# A helical minibinder on the surface of a peptidylprolyl isomerase

The surface that this 89-residue minibinder covers on its target, a peptidylprolyl isomerase, combines nonpolar side chains from strands and loops with charged and polar groups.

Target sequence: MTVTVETLQAGDGQNFPKKGDTVSMHYVGTLLNGNKFDSSRDRGQPFQTKIGVGQVIKGWDEGVPQLSLGQKAKLTCTPDYAYGSRAMGNIIPANSTLIFEVELLKIN

Starting binder: SLSKKERRKLRRELRKQARKDFREILEEDSEDEDDEPTEETLEEIADIVSKQLGFAYLVLLGRAYVLKKKGKSVREIKRALREQVREMQ

Predicted structure:
């Protein structure tokens, strides 16, 4: 597996996102060195996206469906499941492994 | 909160950064010149992104990246960015 999902707080164990579902999530993204590059919590607004359909990085498309409603988890995304060899602005270097602490707040 | 002068400076800097970052993504793996962004389109994208004054910059950049890798056109990507900003309101 090239995205690792570590549970930080259990969800309901019953309601999982399906392909094409819209999820609302909080996330905090950090590099391996601990530097935070993005956070929905800092913005005070959950992030909403369709999941499983290529609107987000592969690590989210494969990792988020493994979460049940209410779950907090740590997603570790290798570069192939994140932005690969492309540096993103001056913030995420090329070939970065990305760590996301996520909380699944709502499905649809 | 930022003064009017400070907001203008920040937005100008963000427009410059966005033109560079989004050009790099949108031109990647383009095998046909018809799939490359025009300067007008890059200015429109920079306008969309810079109005947010840095709010969710990486979200918008990442969205463009994943849609480009999925084979979406520059026009489709611009539309998606505009819609995402609207949803952030």
């Amino acid at each position: 597996m090239t995205v690792t999902v570590e549970t930080l707080q259990a969800g309901d164990g019953q309601n999982f996102p399906k392909k094409g579902d819209t999820v609302s999530m909080h996330y905090v993204g950090t590099l391996l060195n601990g530097n935070k590059f993005d956070s929905s919590r800092d913005r005070g607004q959950p992030f909403q996206t369709k999941i499983g359909v290529g609107q987000v990085i592969k690590g989210w498309d494969e990792g988020v469906p493994q979460l049940s409603l209410g779950q907090k988890a740590k997603l570790t995304c290798t570069p192939d499941y994140a932005y690969g060899s492309r540096a993103m602005g001056n913030i995420i270097p090329a070939n970065s492994t990305l760590i996301f602490e996520v909380e699944l707040l709502k499905i649809n | 909160s930022l003064s009017k002068k400070e907001r203008r400076k920040l937005r100008r800097e963000l427009r410059k950064q966005a033109r560079k970052d989004f050009r790099e993504i949108l031109e990647e793996d383009s095998e046909d010149e018809d799939d490359e962004p025009t300067e007008e389109t890059l200015e429109e994208i920079a306008d969309i992104v810079s109005k947010q004054l840095g709010f969710a910059y990486l979200v918008l950049l990442g969205r463009a990246y994943v849609l480009k890798k999925k084979g979406k056109s520059v026009r489709e990507i611009k539309r998606a960015l505009r819609e995402q900003v609207r949803e952030m309101q």

Initially, the binder's third helix supplies most contacts: F55 and A56 lie against target R43, L58 against target F37, I91 and I92, and V59 against target F47. Binder E28 forms a salt bridge with target R86.

All structures and binding effects here are computed rather than measured. Each candidate is an edit of the template, the best design so far.

## 1. V66->L

For the V66->L candidate, predicted binding to the target persists essentially unchanged. Valine in helix 3 touches target Q55, V56 and I57, whereas leucine keeps only V56, suggesting that the other contacts contribute little. The template retains valine.

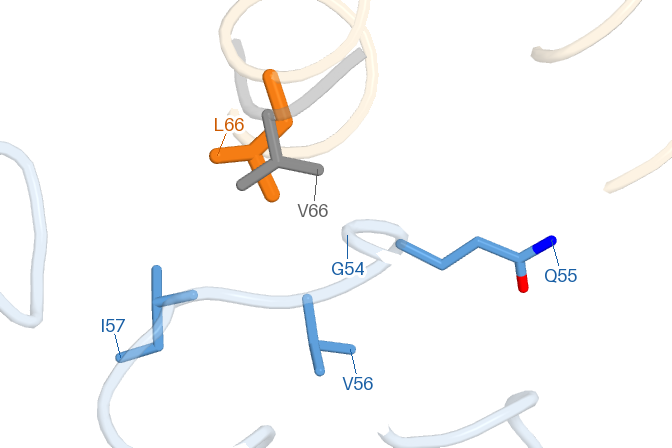
V66->L beside target Q55, V56 and I57, with the old side chain gray, the new one orange and target residues blue. Throughout, dashed lines are the polar contacts of just the one model drawn; a bond that most other predictions lack is treated as absent in the text.

## 2. L53->F

Relative to the template, L53->F is predicted to bind better. This loop leucine has no stable partner on the target, but phenylalanine reaches target R43, and aromatic rings generally pair well with arginine. Binder F55 and Y65 also gain packing against target F37 and M88, respectively, and binder E87 gains a hydrogen bond to target Q55. The edit is carried forward.

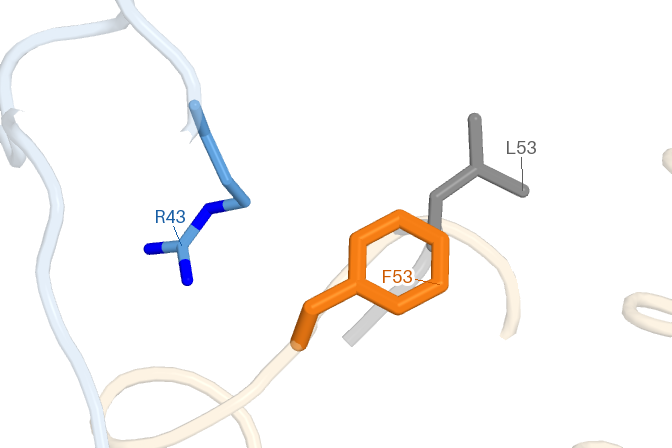
L53->F beside target R43, with the old binder overlaid on the new pose.

## 3. L58->M

According to the prediction, the L58->M candidate binds worse than the template. Both side chains reach from helix 3 to target F37, Y83, M88, I91 and I92, so the local contacts do not explain the decline. Binder Y65 does lose target M88, which may contribute. Leucine stays.

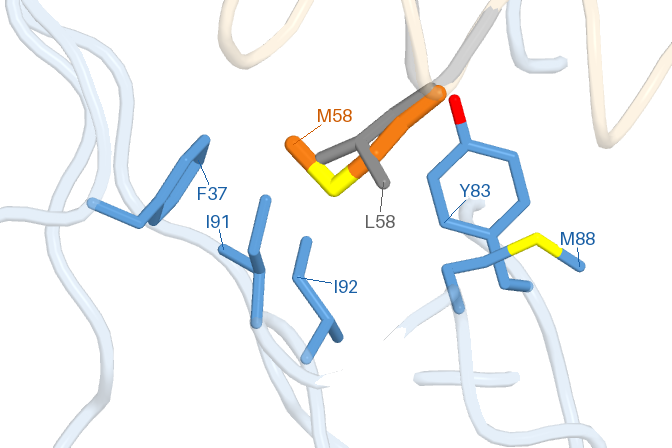
L58->M among target F37, Y83, M88, I91 and I92.

## 4. V59->S

For V59->S, the computed call is much better binding. In the template, this helix 3 valine rests against target V56 and has a backbone hydrogen bond with target Y83; serine only grazes these residues and target Q55. Meanwhile binder F55 exchanges target F37 for V56, and binder R63 reaches target G54. The smaller side chain plausibly lets its neighbors settle more favorably. S59 joins F53 in the template.

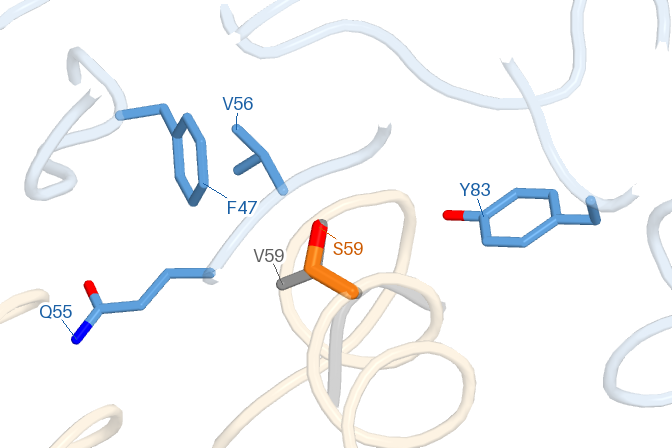
V59->S near target F47, Q55, V56 and Y83.

## 5. R63->L

When R63->L enters the binder, predicted affinity falls sharply. Arginine extends from helix 3 to G54 in a target loop, while the leucine candidate cannot be placed reliably. A long, polar-tipped side chain may suit this stretch of backbone better than a branched hydrocarbon.

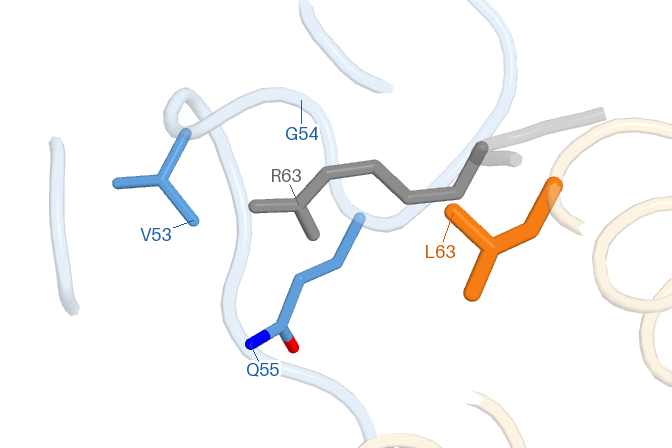
R63->L near target V53, G54 and Q55.

## 6. A56->G

For the A56->G candidate, modelled binding deteriorates greatly. The template's alanine touches F47 on a target strand; with glycine, no dependable complex emerges. Removing the methyl group may both sacrifice this contact and loosen helix 3.

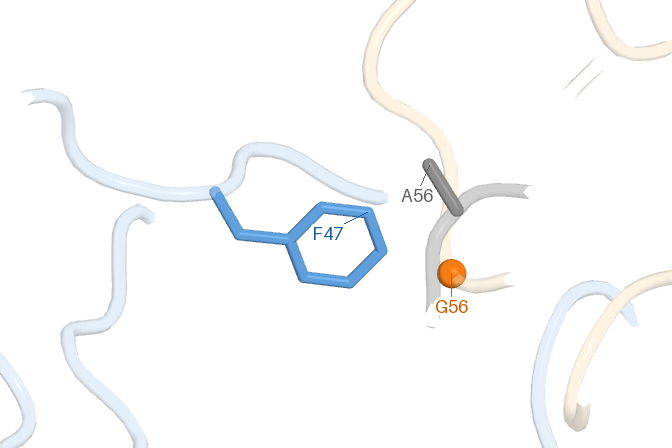
A56->G beside target F47, with the candidate overlaid on the template's pose.

## 7. A56->I

Compared with the template, A56->I is expected to bind far worse. Its placement is uncertain, but the branched side chain may crowd target F47 where alanine fits. Together with the glycine result, this suggests a need for a small, helix-favoring residue.

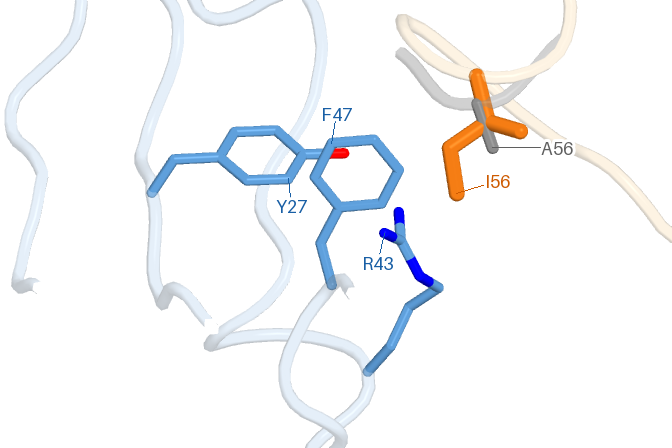
A56->I near target Y27, R43 and F47.

## 8. F55->N

The prediction has the F55->N candidate binding far worse than the template. Binder F55, in helix 3, now occupies a pocket lined by target Y27, F47, V56, I57, W60 and F100, with a backbone hydrogen bond to target D38. Asparagine yields no trustworthy arrangement, presumably being too small and polar for this largely aromatic lining.

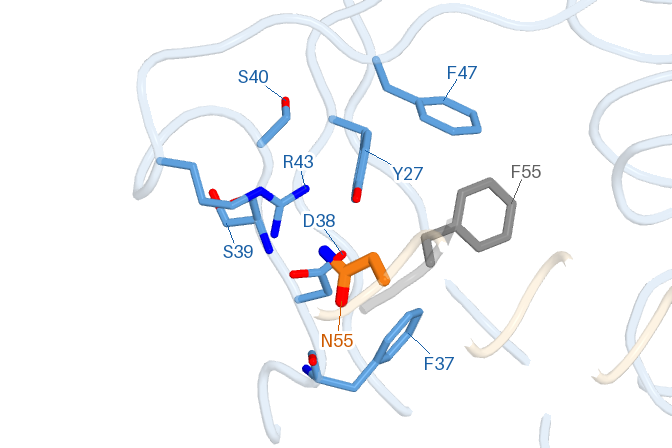
F55->N near target Y27, D38 and F47, overlaid on the template's pose.

## 9. F53->A

For F53->A, the modelled verdict is much weaker binding. The loop phenylalanine only brushes target D38 and R43 in the template, yet alanine leaves the binder without a well-defined position. Such light contacts do not account for so large a loss.

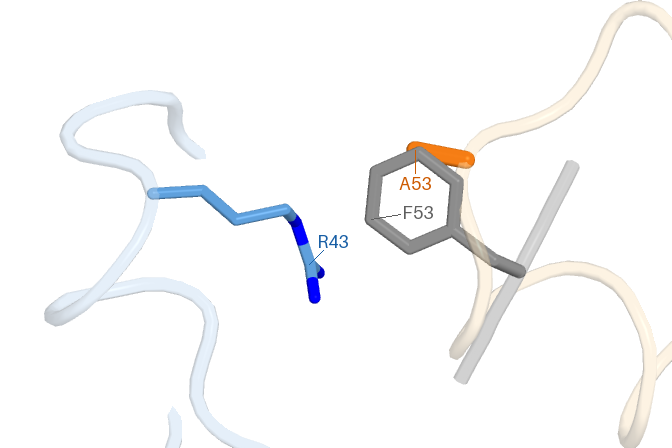
F53->A beside target R43, overlaid on the template's pose.

## 10. G62->L

With G62->L in the binder, affinity is expected to hold. Glycine in helix 3 scarcely meets target Y83 and M88; leucine lies against both and target I57. However, binder L61 and Y65 lose target M88, and binder R63 loses target G54. Gains and losses appear to cancel, and glycine stays.

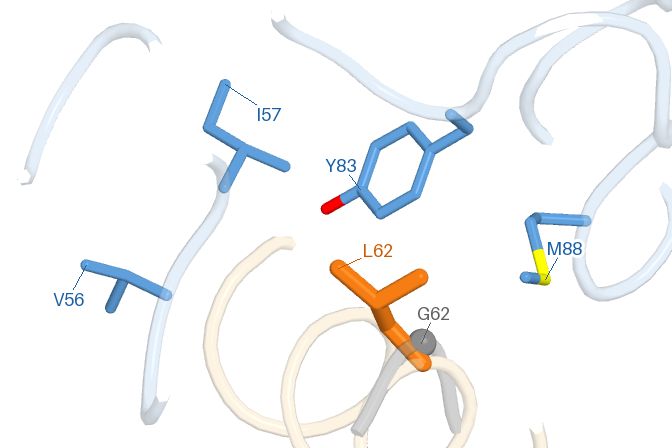
G62->L among target V56, I57, Y83 and M88.

## 11. E87->R

For the E87->R candidate, predicted binding weakens severely. Glutamate in helix 4 forms a salt bridge with target K50 and a backbone hydrogen bond with target Q48. Arginine still touches K50 but loses both bonds and brings positive charges together, so repulsion is a likely cause.

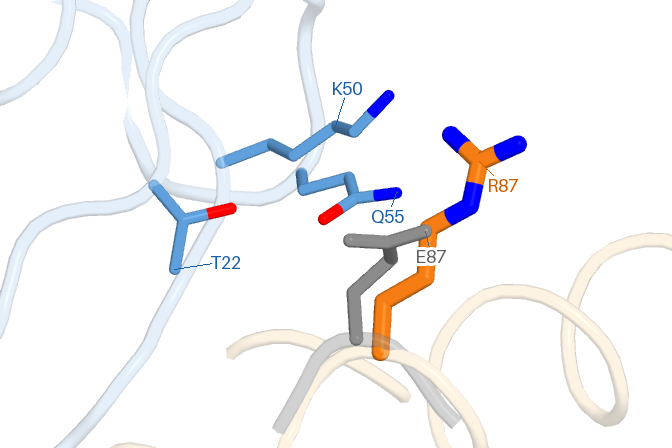
E87->R near target T22, K50 and Q55.

## 12. S59->Q

Relative to the template, S59->Q is computed to bind much worse. Where serine makes only glancing contact, glutamine presses against target V56 and hydrogen-bonds to target Y83 and the I57 backbone. Yet binder F55 loses target V56, and binder R63 loses target G54. The new bonds apparently cannot repay the loss of contacts that arrived with serine.

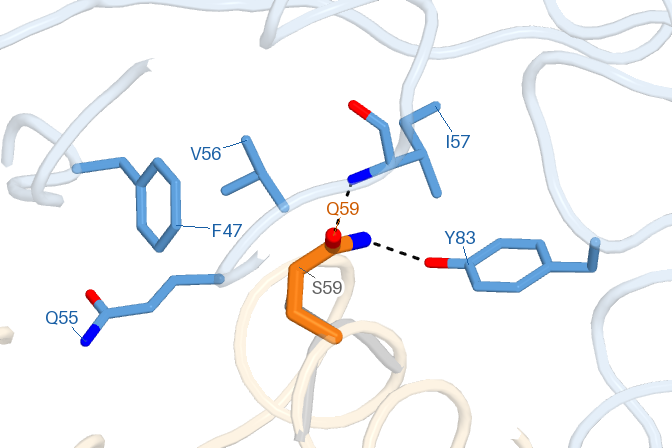
S59->Q near target V56, I57 and Y83.

## 13. L58->K

According to the prediction, the L58->K candidate binds far more weakly than the template. Leucine nestles among target F37, Y83, M88, I91 and I92, whereas lysine gives no convincing complex. Burying a charge in this hydrophobic patch is likely costly.

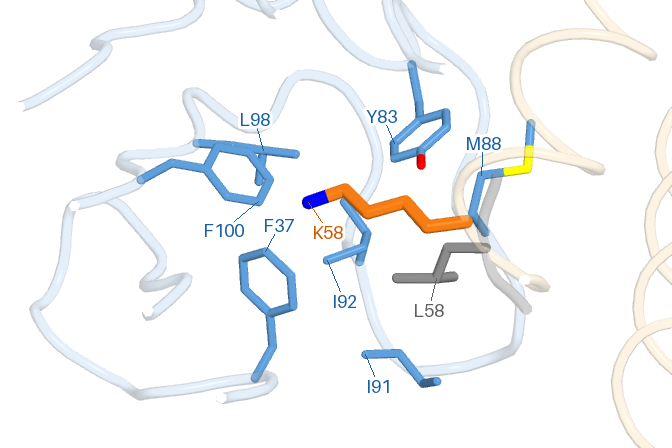
L58->K among target F37, Y83, M88, I91 and I92, overlaid on the template's pose.

## 14. F55->M

For F55->M, the computed call is far worse binding. Methionine keeps most of phenylalanine's pocket contacts and adds a backbone hydrogen bond with target Y27, but misses target V56. Binder L58, R63 and E87 also lose their contacts with target M88, G54 and Q48, respectively. Hydrophobicity alone seems insufficient without the ring's shape and rigidity.

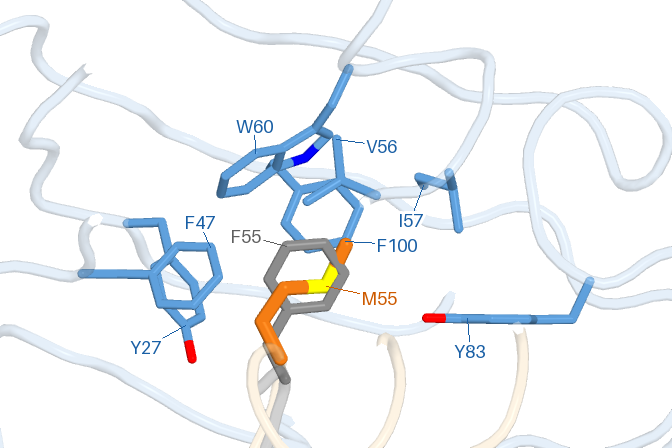
F55->M among target Y27, F47, V56, I57, W60 and F100.

## 15. F55->D

When F55->D is introduced, modelled affinity drops steeply. Aspartate lies against target R43 instead of filling the pocket, consistent with the cost of burying a carboxylate. The binder shifts, and its A56 and L58 leave target F47 and Y83, respectively. New contacts, including a salt bridge from binder E24 to target R86, do not compensate.

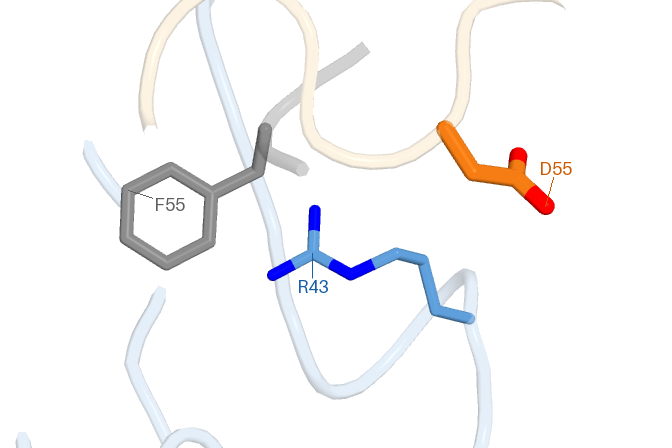
F55->D beside target R43, with the old binder overlaid on the new pose.

## 16. S59->W

For the S59->W candidate, binding is expected to deteriorate greatly. Unlike serine, tryptophan enters the aromatic pocket and hydrogen-bonds to target Y27. Binder F55 loses target Y27, D38 and V56 and meets target R43 instead. The two rings appear to compete for one site.

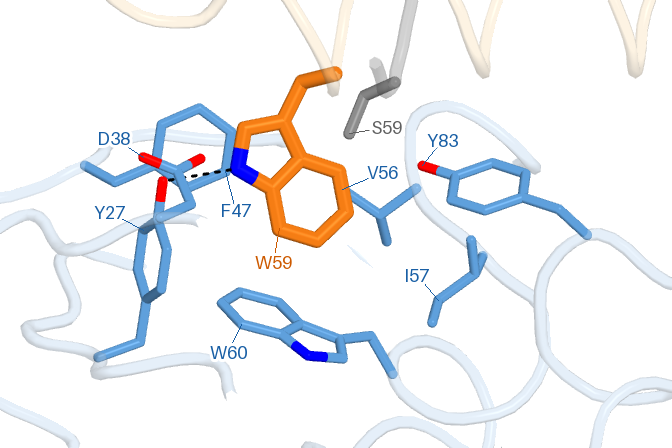
S59->W among target Y27, F47, V56, I57 and W60.

## 17. Q84->Y

Against the template, Q84->Y is modelled as binding far worse. Glutamine in helix 4 lies along target Q55 and hydrogen-bonds to its backbone. With tyrosine the binding geometry is unresolved; the bulky ring may be unable to reproduce that bond.

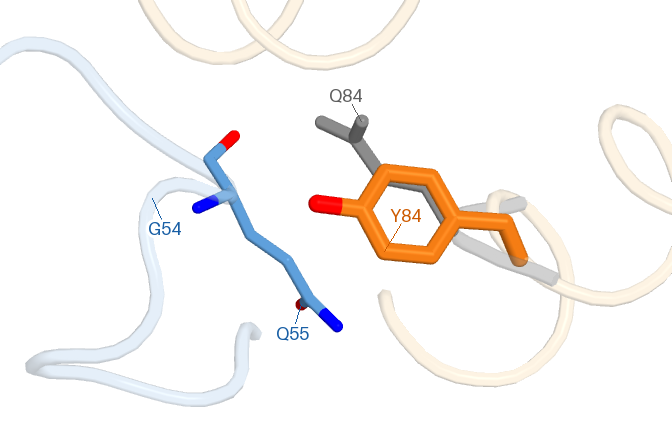
Q84->Y beside target G54 and Q55.

## 18. F55->S

The F55->S candidate is predicted to bind much worse than the template. Serine gives up the pocket for target R43, and the binder moves. Binder Y65 and V66 gain target Y83 and Q55, respectively, but binder A56, L58 and R63 lose contacts. Phenylalanine in the pocket seems to hold helix 3 in register.

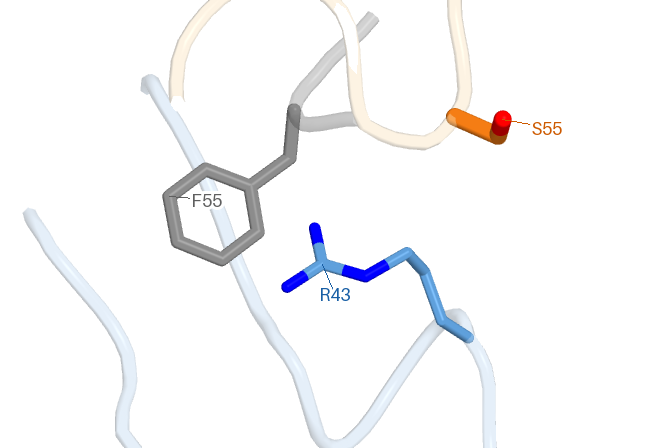
F55->S beside target R43, with the old binder overlaid on the new pose.

## What this target wants

The best design carries L53->F and V59->S and is predicted to bind far better than the starting binder, with a confidently modelled interface.

Final binder: SLSKKERRKLRRELRKQARKDFREILEEDSEDEDDEPTEETLEEIADIVSKQFGFAYLSLLGRAYVLKKKGKSVREIKRALREQVREMQ

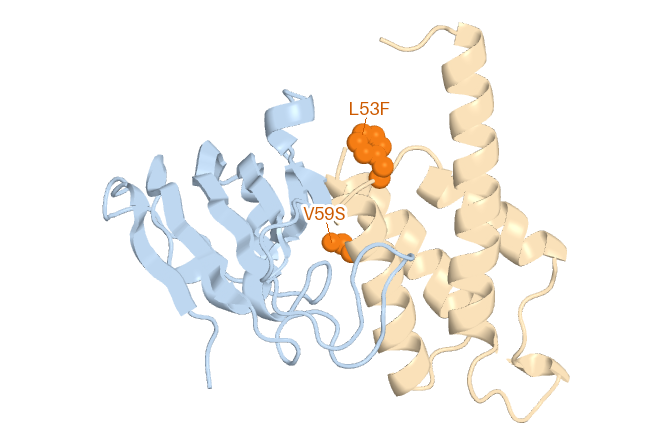
The final complex, with the target pale blue, the binder pale orange and the side chains from L53->F and V59->S as orange spheres.

The predictions favor a helix anchored by binder F55 in the target's aromatic pocket and binder L58 on the hydrophobic patch around target F37 and I91. Nearby, they favor alanine at binder position 56, a small serine at 59 and phenylalanine at loop position 53. At the margins, they prefer binder R63 against target G54, binder Q84 bonded to the target Q55 backbone, and acidic binder E87 opposite target K50. Binder positions 62 and 66 tolerate leucine without predicted gain.

On the binder, the predictions disfavor polar or charged replacements for the anchors, and even methionine there. They also argue against alanine at 53, glycine or isoleucine at 56, leucine at 63, tyrosine at 84, positive charge at 87, and bulk at 59, even when that bulk adds hydrogen bonds.